# Fitting a minibinder to a DUF559 domain-containing protein

The target was a DUF559 domain-containing protein from Alphaproteobacteria, or possibly one domain of it: MPSPSTTHRSRELRRHMPPAEKAVWWHLRSPLFKPYQFRRQAPAGPYFADFISHRMSLVIEIDGDTHTAENDARRDAWFTARGYETLRIPNSDVYDCIDGVMETILARLRYIEQTKCLPRATPPQPSP

The starting design was an 85-residue minibinder: GKAEERVMDELIKDLFALFRKWKGVPSKAVKAMHETIFSDDPDMTIDKMGRLLEKVLKKAGQEKNLKDLRKVVKKNAKKMEKVLQ

Co-folded model of the target and the binder:
């Protein structure tokens, strides 16, 4: 009988984004967030970041029910050691109020701009 | 193509505007609506999405919101028809 864990692991390597992550990603591609150049499902050492902005040194993690405090602490420390901050958002917050989640992310991005003296990201304007 | 993607983005924008307008929708129903909107089904159409979203609203006792949903779905389904011809 073939091992279910082997088949499951293969499907995990091709895993689709959960709905909360897809909702956040749709908003991160909007004009307001596009200048921060977020990437999704980005490899980073032994981890994959849900969303990462290298420009802002910010990782966004959308937490599902299976995360533990121990795994989160190790992951966060790895990123912190490399100059990245992790902003962790529960799935339930996305479903309860996506606008509030996006406002939280934007406020953090603006704080980083202000404290690190980074230039404000501006999308290129279309030219006729 | 890009025209199809723009219609889908406009549909999603309209749907989230409705979600903001609607009051008292349970979190479980909102989760189900997100699952529908962002489904991995390669054969998903705007009309199929609309039917699935109606089922979610009906199960959640949100039938008062069906008229708004149908209007948004119909508008964007028509836009998609023009793009695909």
């Amino acid at each position: 009988m073939p091992s279910p864990s082997t088949t499951h692991r293969s499907r995990e390597l091709r895993r689709h984004m959960p709905p909360a992550e897809k909702a956040v990603w749709w908003h991160l591609r909007s004009p307001l967030f596009k200048p921060y150049q977020f990437r999704r499902q980005a490899p980073a050492g032994p981890y994959f970041a849900d969303f990462i902005s290298h420009r802002m040194s910010l990782v966004i993690e959308i937490d599902g029910d299976t995360h533990t405090a121990e795994n989160d602490a190790r992951r966060d420390a790895w990123f912190t050691a490399r100059g990245y901050e992790t902003l962790r958002i529960p799935n339930s917050d996305v479903y309860d109020c996506i606008d509030g989640v996006m406002e939280t992310i934007l406020a953090r991005l603006r704080y980083i701009e202000q404290t690190k003296c980074l230039p404000r990201a501006t999308p290129p304007q279309p030219s006729p | 193509g890009k025209a199809e993607e723009r219609v889908m983005d406009e549909l999603i924008k309209d749907l989230f505007a409705l979600f903001r307008k609607w009051k008292g929708v349970p979190s479980k129903a909102v989760k189900a609506m997100h699952e529908t909107i962002f489904s991995d089904d390669p054969d998903m159409t705007i009309d199929k999405m609309g039917r699935l979203l109606e089922k979610v609203l009906k199960k959640a006792g949100q039938e008062k919101n069906l008229k708004d949903l149908r209007k948004v779905v119909k508008k964007n389904a028509k836009k998609m028809e023009k793009v695909l011809q």

The site lay on the target's helices. Binder helix 1 met target Trp26, His27, Ile98 and Asp99. Helix 2 ran from target Asp96 and Tyr95 toward Pro19, Lys22, Ala23 and Trp26, and the following loop also reached target Lys22.

All structures and outcomes here were model predictions, untested by experiment. Each design was built from and compared with the best so far, which we'll call the baseline.

## Around target Lys22 and Trp26

The first design combined Phe38→Tyr with Asp40→Thr, and it ranked far worse. In the baseline, binder Phe38 on helix 2 lay against target Lys22, Ala23 and Trp26, and its backbone hydrogen-bonded to that lysine. Binder Asp40, in the loop, formed a salt bridge with the same lysine. Burying a hydroxyl and removing a charge could both have hurt, but the variant could not be placed reliably.

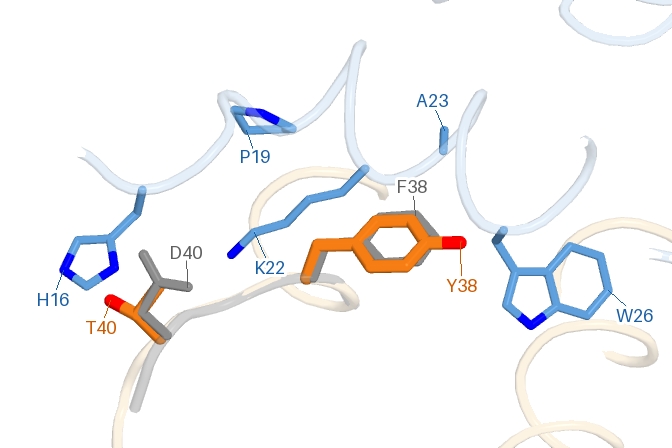
Phe38→Tyr and Asp40→Thr overlaid on the baseline pose, with old side chains gray, new ones orange, and target residues, including Lys22 and Trp26, blue. These views use one predicted model apiece and draw its polar contacts as dashes; a bond that most other predictions lack is treated as absent in the text.

Next came Phe16→Tyr with Asn76→His, which ranked far better. On helix 1, binder Tyr16 kept the old contacts with target His27 and Ile98 and added Trp26. Elsewhere, binder Asp9 gained a salt bridge to target Arg29, while binder Val30 loosened from target Tyr95. Position 76, on helix 4, had no consistent contact before or after, making the tyrosine the likelier contributor. Both substitutions entered the baseline.

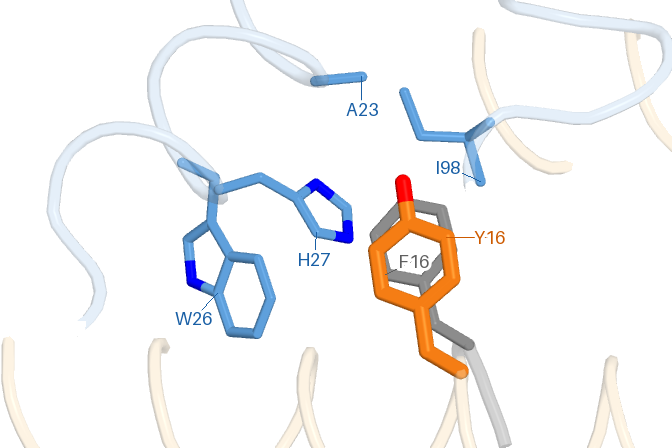
Phe16→Tyr beside target Trp26, His27 and Ile98.

With Lys31→Glu and Phe38→Tyr, the design ranked far worse. Binder position 31, on helix 2, still touched target Tyr95, and binder Tyr38 hydrogen-bonded to target His27, but the pose shifted. Although binder Glu35 gained a salt bridge to target Lys22, binder Lys13 and Tyr16 left target Trp26, and the bridge to target Arg29 broke. The new bonds apparently did not repay those losses.

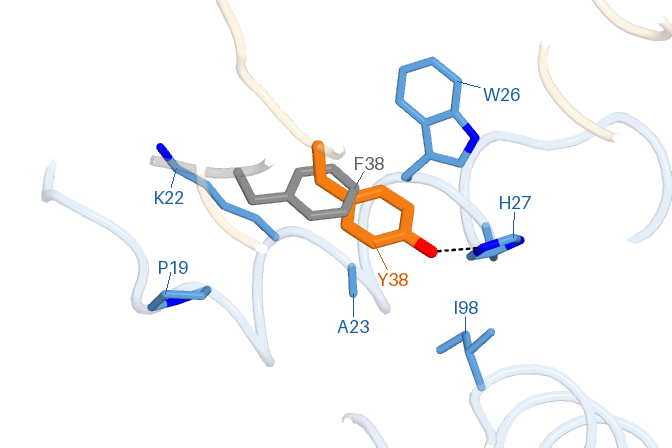
Phe38→Tyr among target Lys22, Ala23, Trp26 and His27.

## Along the two binding helices

Pairing Ser27→Gly with Glu35→Asn ranked far worse. Binder Ser27 had hydrogen-bonded to target Asp96, whereas glycine made no lasting contact. Binder Glu35 had rested on target Pro19, whereas the shorter asparagine only grazed target Pro19 and Tyr95. Helix 2 probably lost support at two points.

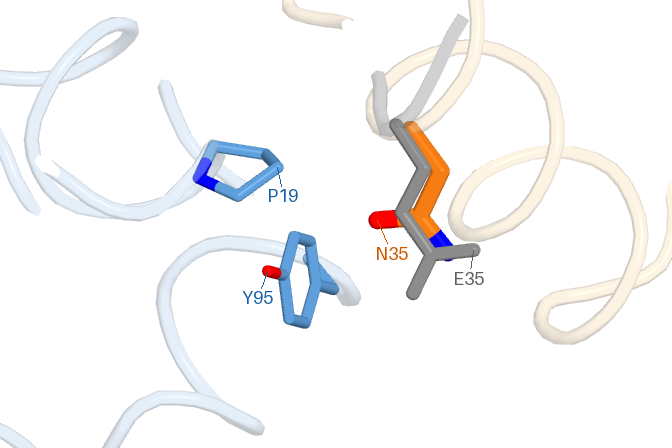
Glu35→Asn near target Pro19 and Tyr95.

A design carrying Lys31→Arg and Phe38→Tyr also ranked far worse. Binder Lys31 had leaned on target Tyr95 and binder Phe38 on the patch around target Ala23, but now no dependable pose emerged. Since arginine preserved the charge, suspicion fell again on the added hydroxyl.

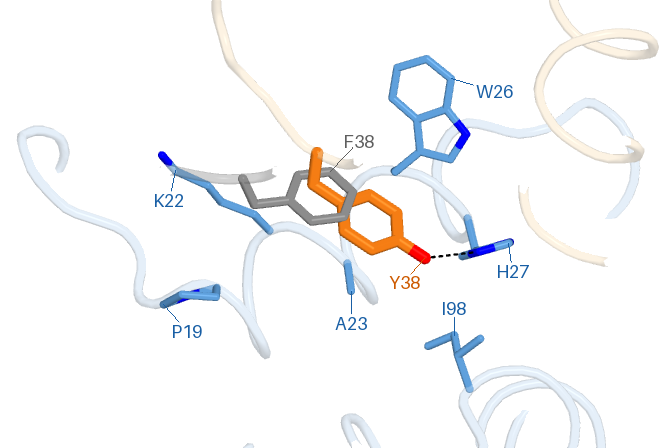
Phe38→Tyr with target Pro19, Lys22, Ala23 and Trp26.

Asp9→Phe together with Phe38→Arg ranked far worse. On helix 1, this removed the carboxylate that had bonded to target Trp26 and Arg29. On helix 2, it put a charge where a nonpolar ring had packed. Either mismatch could explain the result, though the new contacts were too uncertain to read.

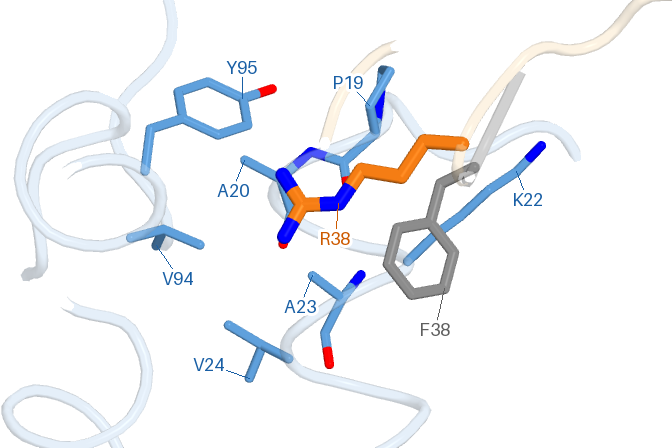
Phe38→Arg overlaid on the baseline pose near target Pro19, Lys22 and Ala23.

When Ile12→Phe was paired with Arg20→Lys, both on helix 1, the result ranked far worse. Binder Phe12 touched target Trp26 as isoleucine had, and binder Asp40 gained a hydrogen bond to target His16. However, binder Lys20 scarcely reached target Asp99, where arginine had made a salt bridge. Arginine's reach and forked tip may have mattered as well as its charge.

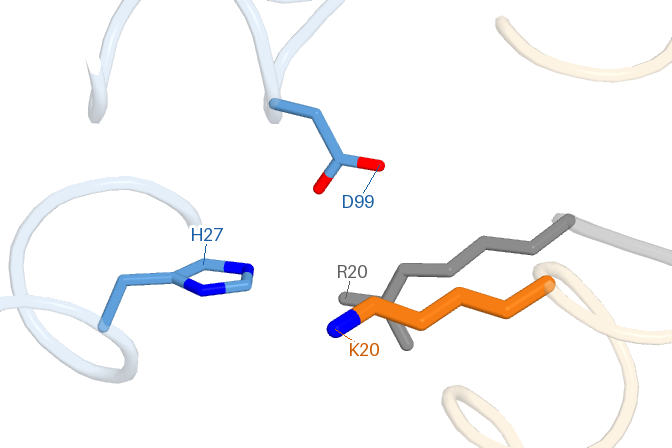
Arg20→Lys near target His27 and Asp99.

The combination of Phe38→Tyr and Asp40→Glu ranked far worse. Both original residues had held target Lys22, and the variant had no trustworthy placement. Keeping the loop's negative charge was therefore not enough to rescue a design with tyrosine at 38.

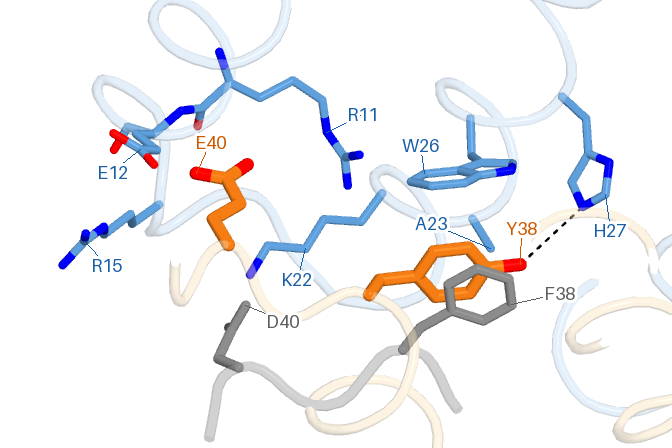
Phe38→Tyr and Asp40→Glu with target Arg15, Lys22 and Trp26.

Then came Arg20→Asn with Phe38→Trp, ranking far worse. Asparagine removed the charge that had paired with target Asp99, and tryptophan may have been too bulky for the space by target Ala23. With the pose unresolved, neither explanation could be checked.

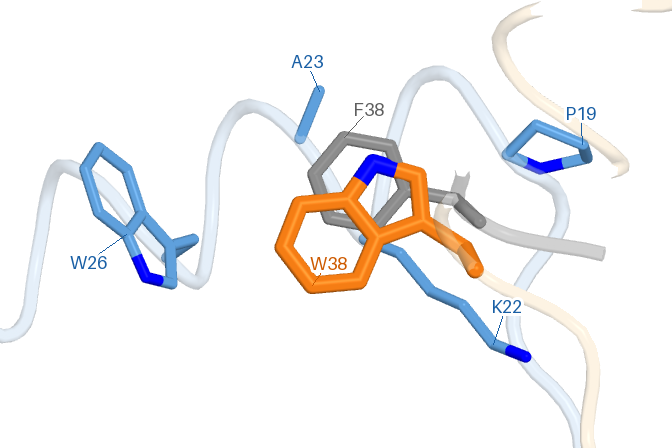
Phe38→Trp beside target Pro19, Lys22, Ala23 and Trp26.

Val30→Ala plus Phe38→Ile likewise ranked far worse, with no convincing pose. Binder Val30 had only brushed target Tyr95, so losing the well-packed ring seemed the likelier cause. Isoleucine is nonpolar too, but its branched shape offers no flat face.

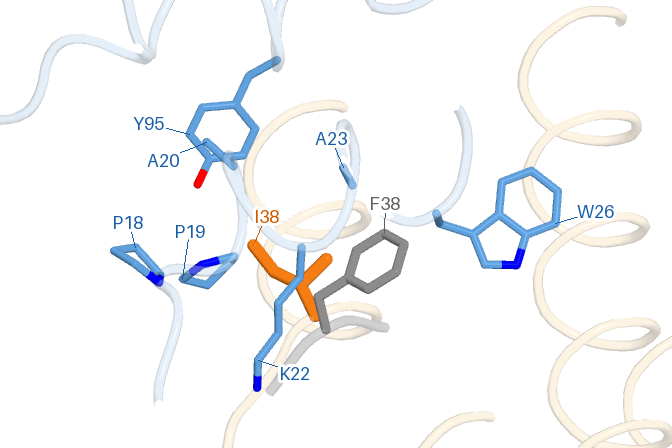
Phe38→Ile overlaid on the baseline pose near target Pro19, Ala23 and Trp26.

The design with Lys13→Leu and His34→Val ranked far worse. Binder Lys13, on helix 1, had lain against target Trp26, and binder His34, on helix 2, against target Tyr95. The replacements could not be located with confidence. Greater hydrophobicity alone did not appear to satisfy these aromatic partners.

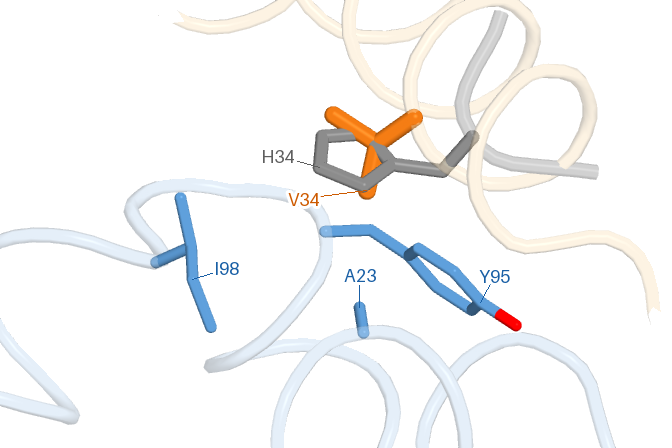
His34→Val overlaid on the baseline pose near target Ala23, Tyr95 and Ile98.

## From target Tyr95 to Asp99

Val30→Asn with Glu81→Lys ranked better. Where valine had skimmed target Tyr95, binder Asn30 settled against it and hydrogen-bonded to target Asp96. An amide plausibly suited this border between a ring and an acid. Binder position 81, on helix 4, made no sustained contact either way, although its charge reversal could have contributed. Both substitutions were carried into the baseline.

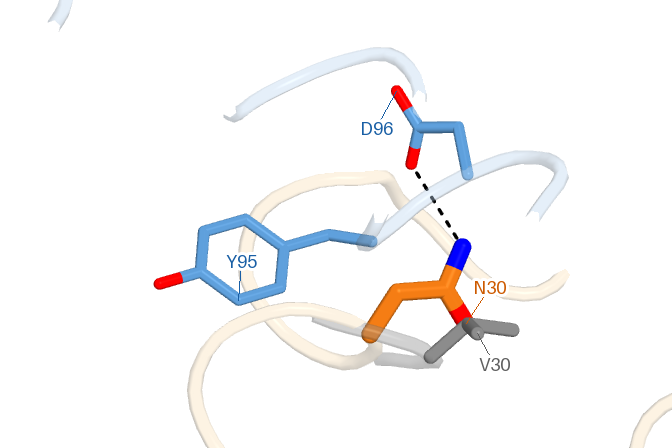
Val30→Asn beside target Tyr95 and Asp96.

Against that baseline, Ile12→Trp with Arg20→His ranked worse. Binder position 12 stayed on target Trp26, while binder His20 offered target Asp99 a hydrogen bond in place of arginine's packing and salt bridge. A shorter, mostly neutral side chain was probably a poorer partner for the acid.

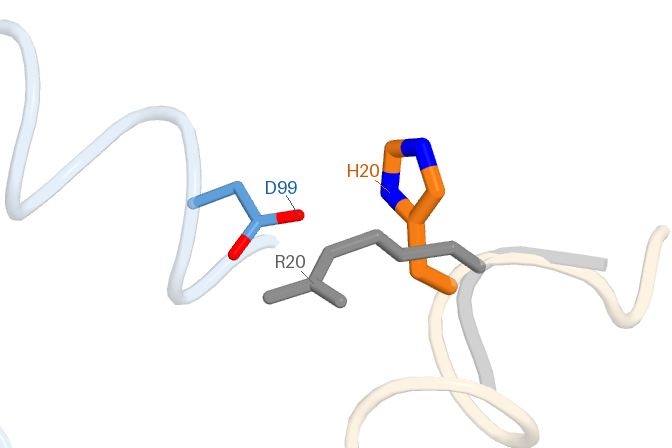
Arg20→His facing target Asp99.

Combining Tyr16→Phe and His34→Phe gave a design that ranked worse. Binder Phe16 retained target Trp26, His27 and Ile98, so reaching that tryptophan did not require tyrosine. Binder Phe34 extended its contacts from target Tyr95 to Ala23 and Ile98, and binder Asn30 gained a hydrogen bond to the target Tyr95 backbone. Meanwhile, binder Phe38 lost target Pro19. That loss or the missing hydroxyl may have mattered, but the contacts gave no clear answer.

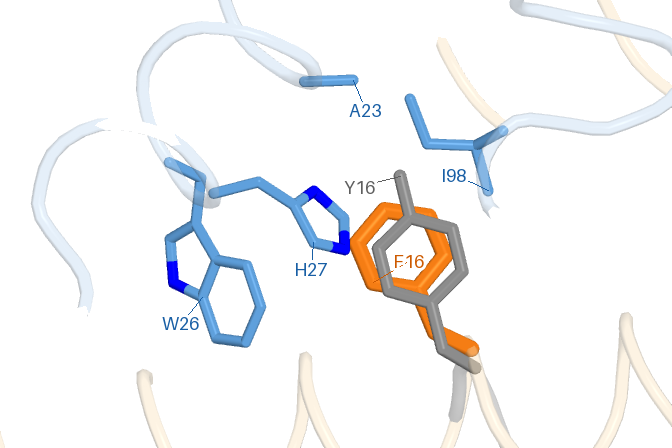
Tyr16→Phe among target Trp26, His27 and Ile98.

With Ala3→Glu and Asn30→Lys, the design ranked about the same, and the baseline stayed. Binder position 3, on helix 1, had no regular partner in either form. Binder Lys30 gave up target Tyr95 but lay against target Asp96 and hydrogen-bonded to its backbone, perhaps a comparable attachment.

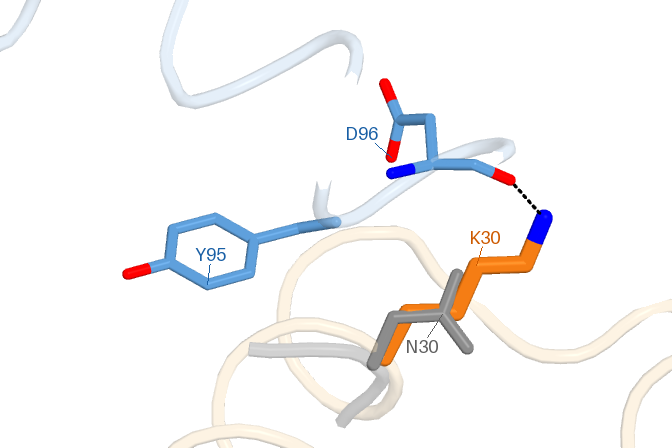
Asn30→Lys near target Tyr95 and Asp96.

Ser27→His alongside Asn30→Val ranked far worse. The binder's new histidine kept a hydrogen bond to target Asp96 and added packing there and on target Ser92. Binder Val30 still touched target Tyr95 but lost asparagine's bond to target Asp96. That loss, or the extra bulk at binder position 27, may have been responsible.

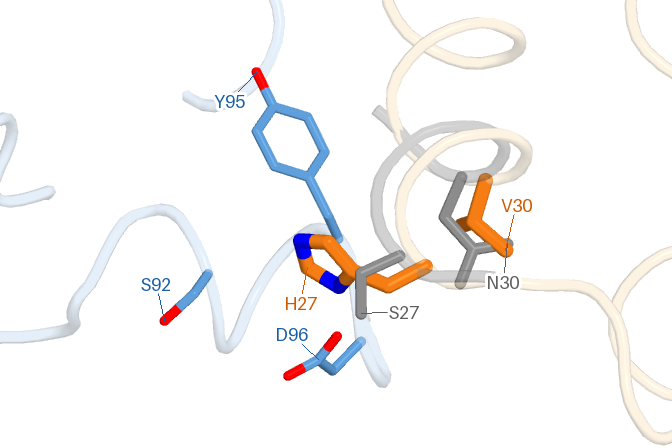
Ser27→His and Asn30→Val with target Ser92, Tyr95 and Asp96.

When Asn30→Lys accompanied His34→Phe, the design ranked worse. Binder Lys30 kept target Tyr95 and bonded to the target Asp96 backbone, while binder Phe34 again added target Ala23 and Ile98. Because lysine had seemed tolerable earlier, replacing the polar histidine looked the likelier cost, despite the wider packing.

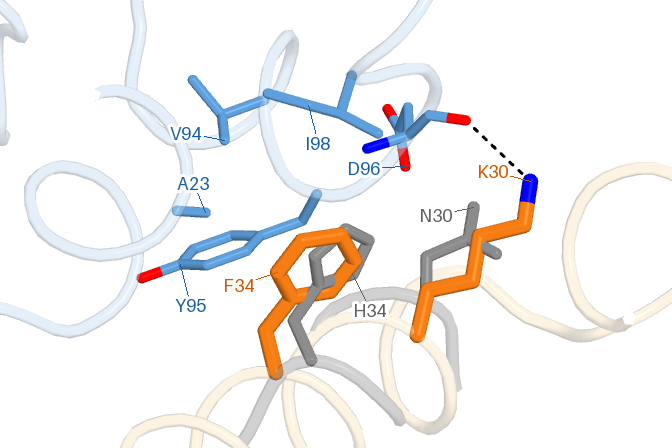
His34→Phe and Asn30→Lys near target Ala23, Tyr95, Asp96 and Ile98.

A design with Lys31→Trp and His34→Leu ranked far worse. Both positions remained on target Tyr95. Binder Trp31 added hydrogen bonds to that residue's backbone and to target Asp96, and binder Asp40 engaged target His16. These apparent gains left the outcome unexplained.

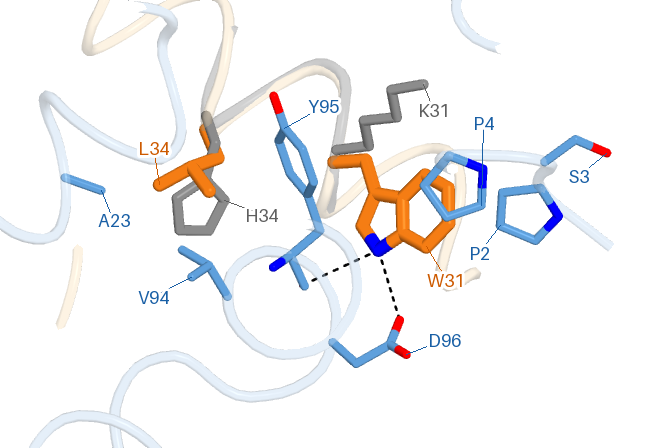
Lys31→Trp and His34→Leu near target Tyr95 and Asp96, with the old binder overlaid on the new pose.

Lys31→Leu paired with Phe38→Glu ranked far worse, and no reliable arrangement emerged. Leucine replaced the lysine lying on target Tyr95, while glutamate replaced the ring nestled among target Pro19, Lys22, Ala23 and Trp26. Burying a carboxylate in that largely nonpolar patch would probably have been costly.

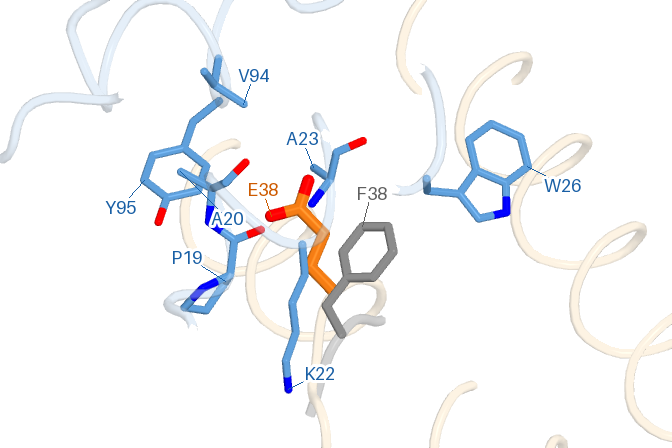
Phe38→Glu overlaid on the baseline pose near target Pro19, Lys22, Ala23 and Trp26.

## The whole interface

The best design overall carried Phe16→Tyr, Val30→Asn, Asn76→His and Glu81→Lys: GKAEERVMDELIKDLYALFRKWKGVPSKANKAMHETIFSDDPDMTIDKMGRLLEKVLKKAGQEKNLKDLRKVVKKHAKKMKKVLQ

It ranked far better than the start, and its interface was predicted with confidence.

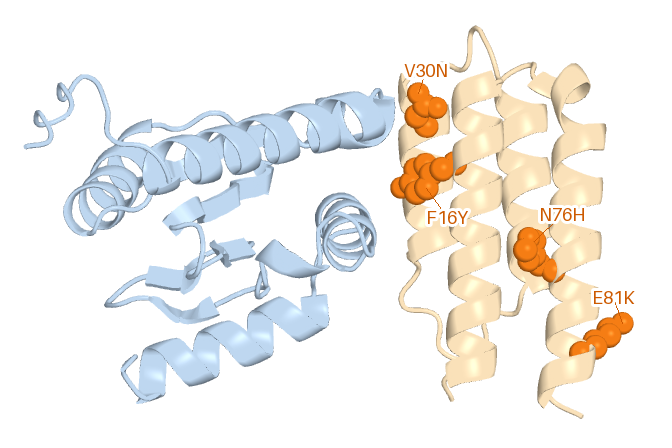
The final complex, with the target pale blue, the binder pale orange, and side chains differing from the start as orange spheres.

So what did this target want? Substitutions always came in pairs, so preferences at single positions remained inferences.

On binder helix 1, the predictions favored tyrosine at 16 against target Trp26, His27 and Ile98, with binder Asp9, Ile12 and Lys13 around that tryptophan. They also favored arginine at 20, long and charged enough to bridge to target Asp99.

On helix 2, they favored a small serine at 27 and a hydrogen-bond donor at 30, asparagine or perhaps lysine, facing target Asp96. Binder Lys31 and His34 covered target Tyr95, and binder Glu35 rested on target Pro19. The most consistent preference was phenylalanine at 38, a flat, nonpolar ring over target Ala23, with binder Asp40 nearby to pair with target Lys22.

The predictions argued against hydroxylated, larger, branched or charged side chains at binder position 38, shorter ones at 20, and purely nonpolar ones at 34, even when a design made additional contacts.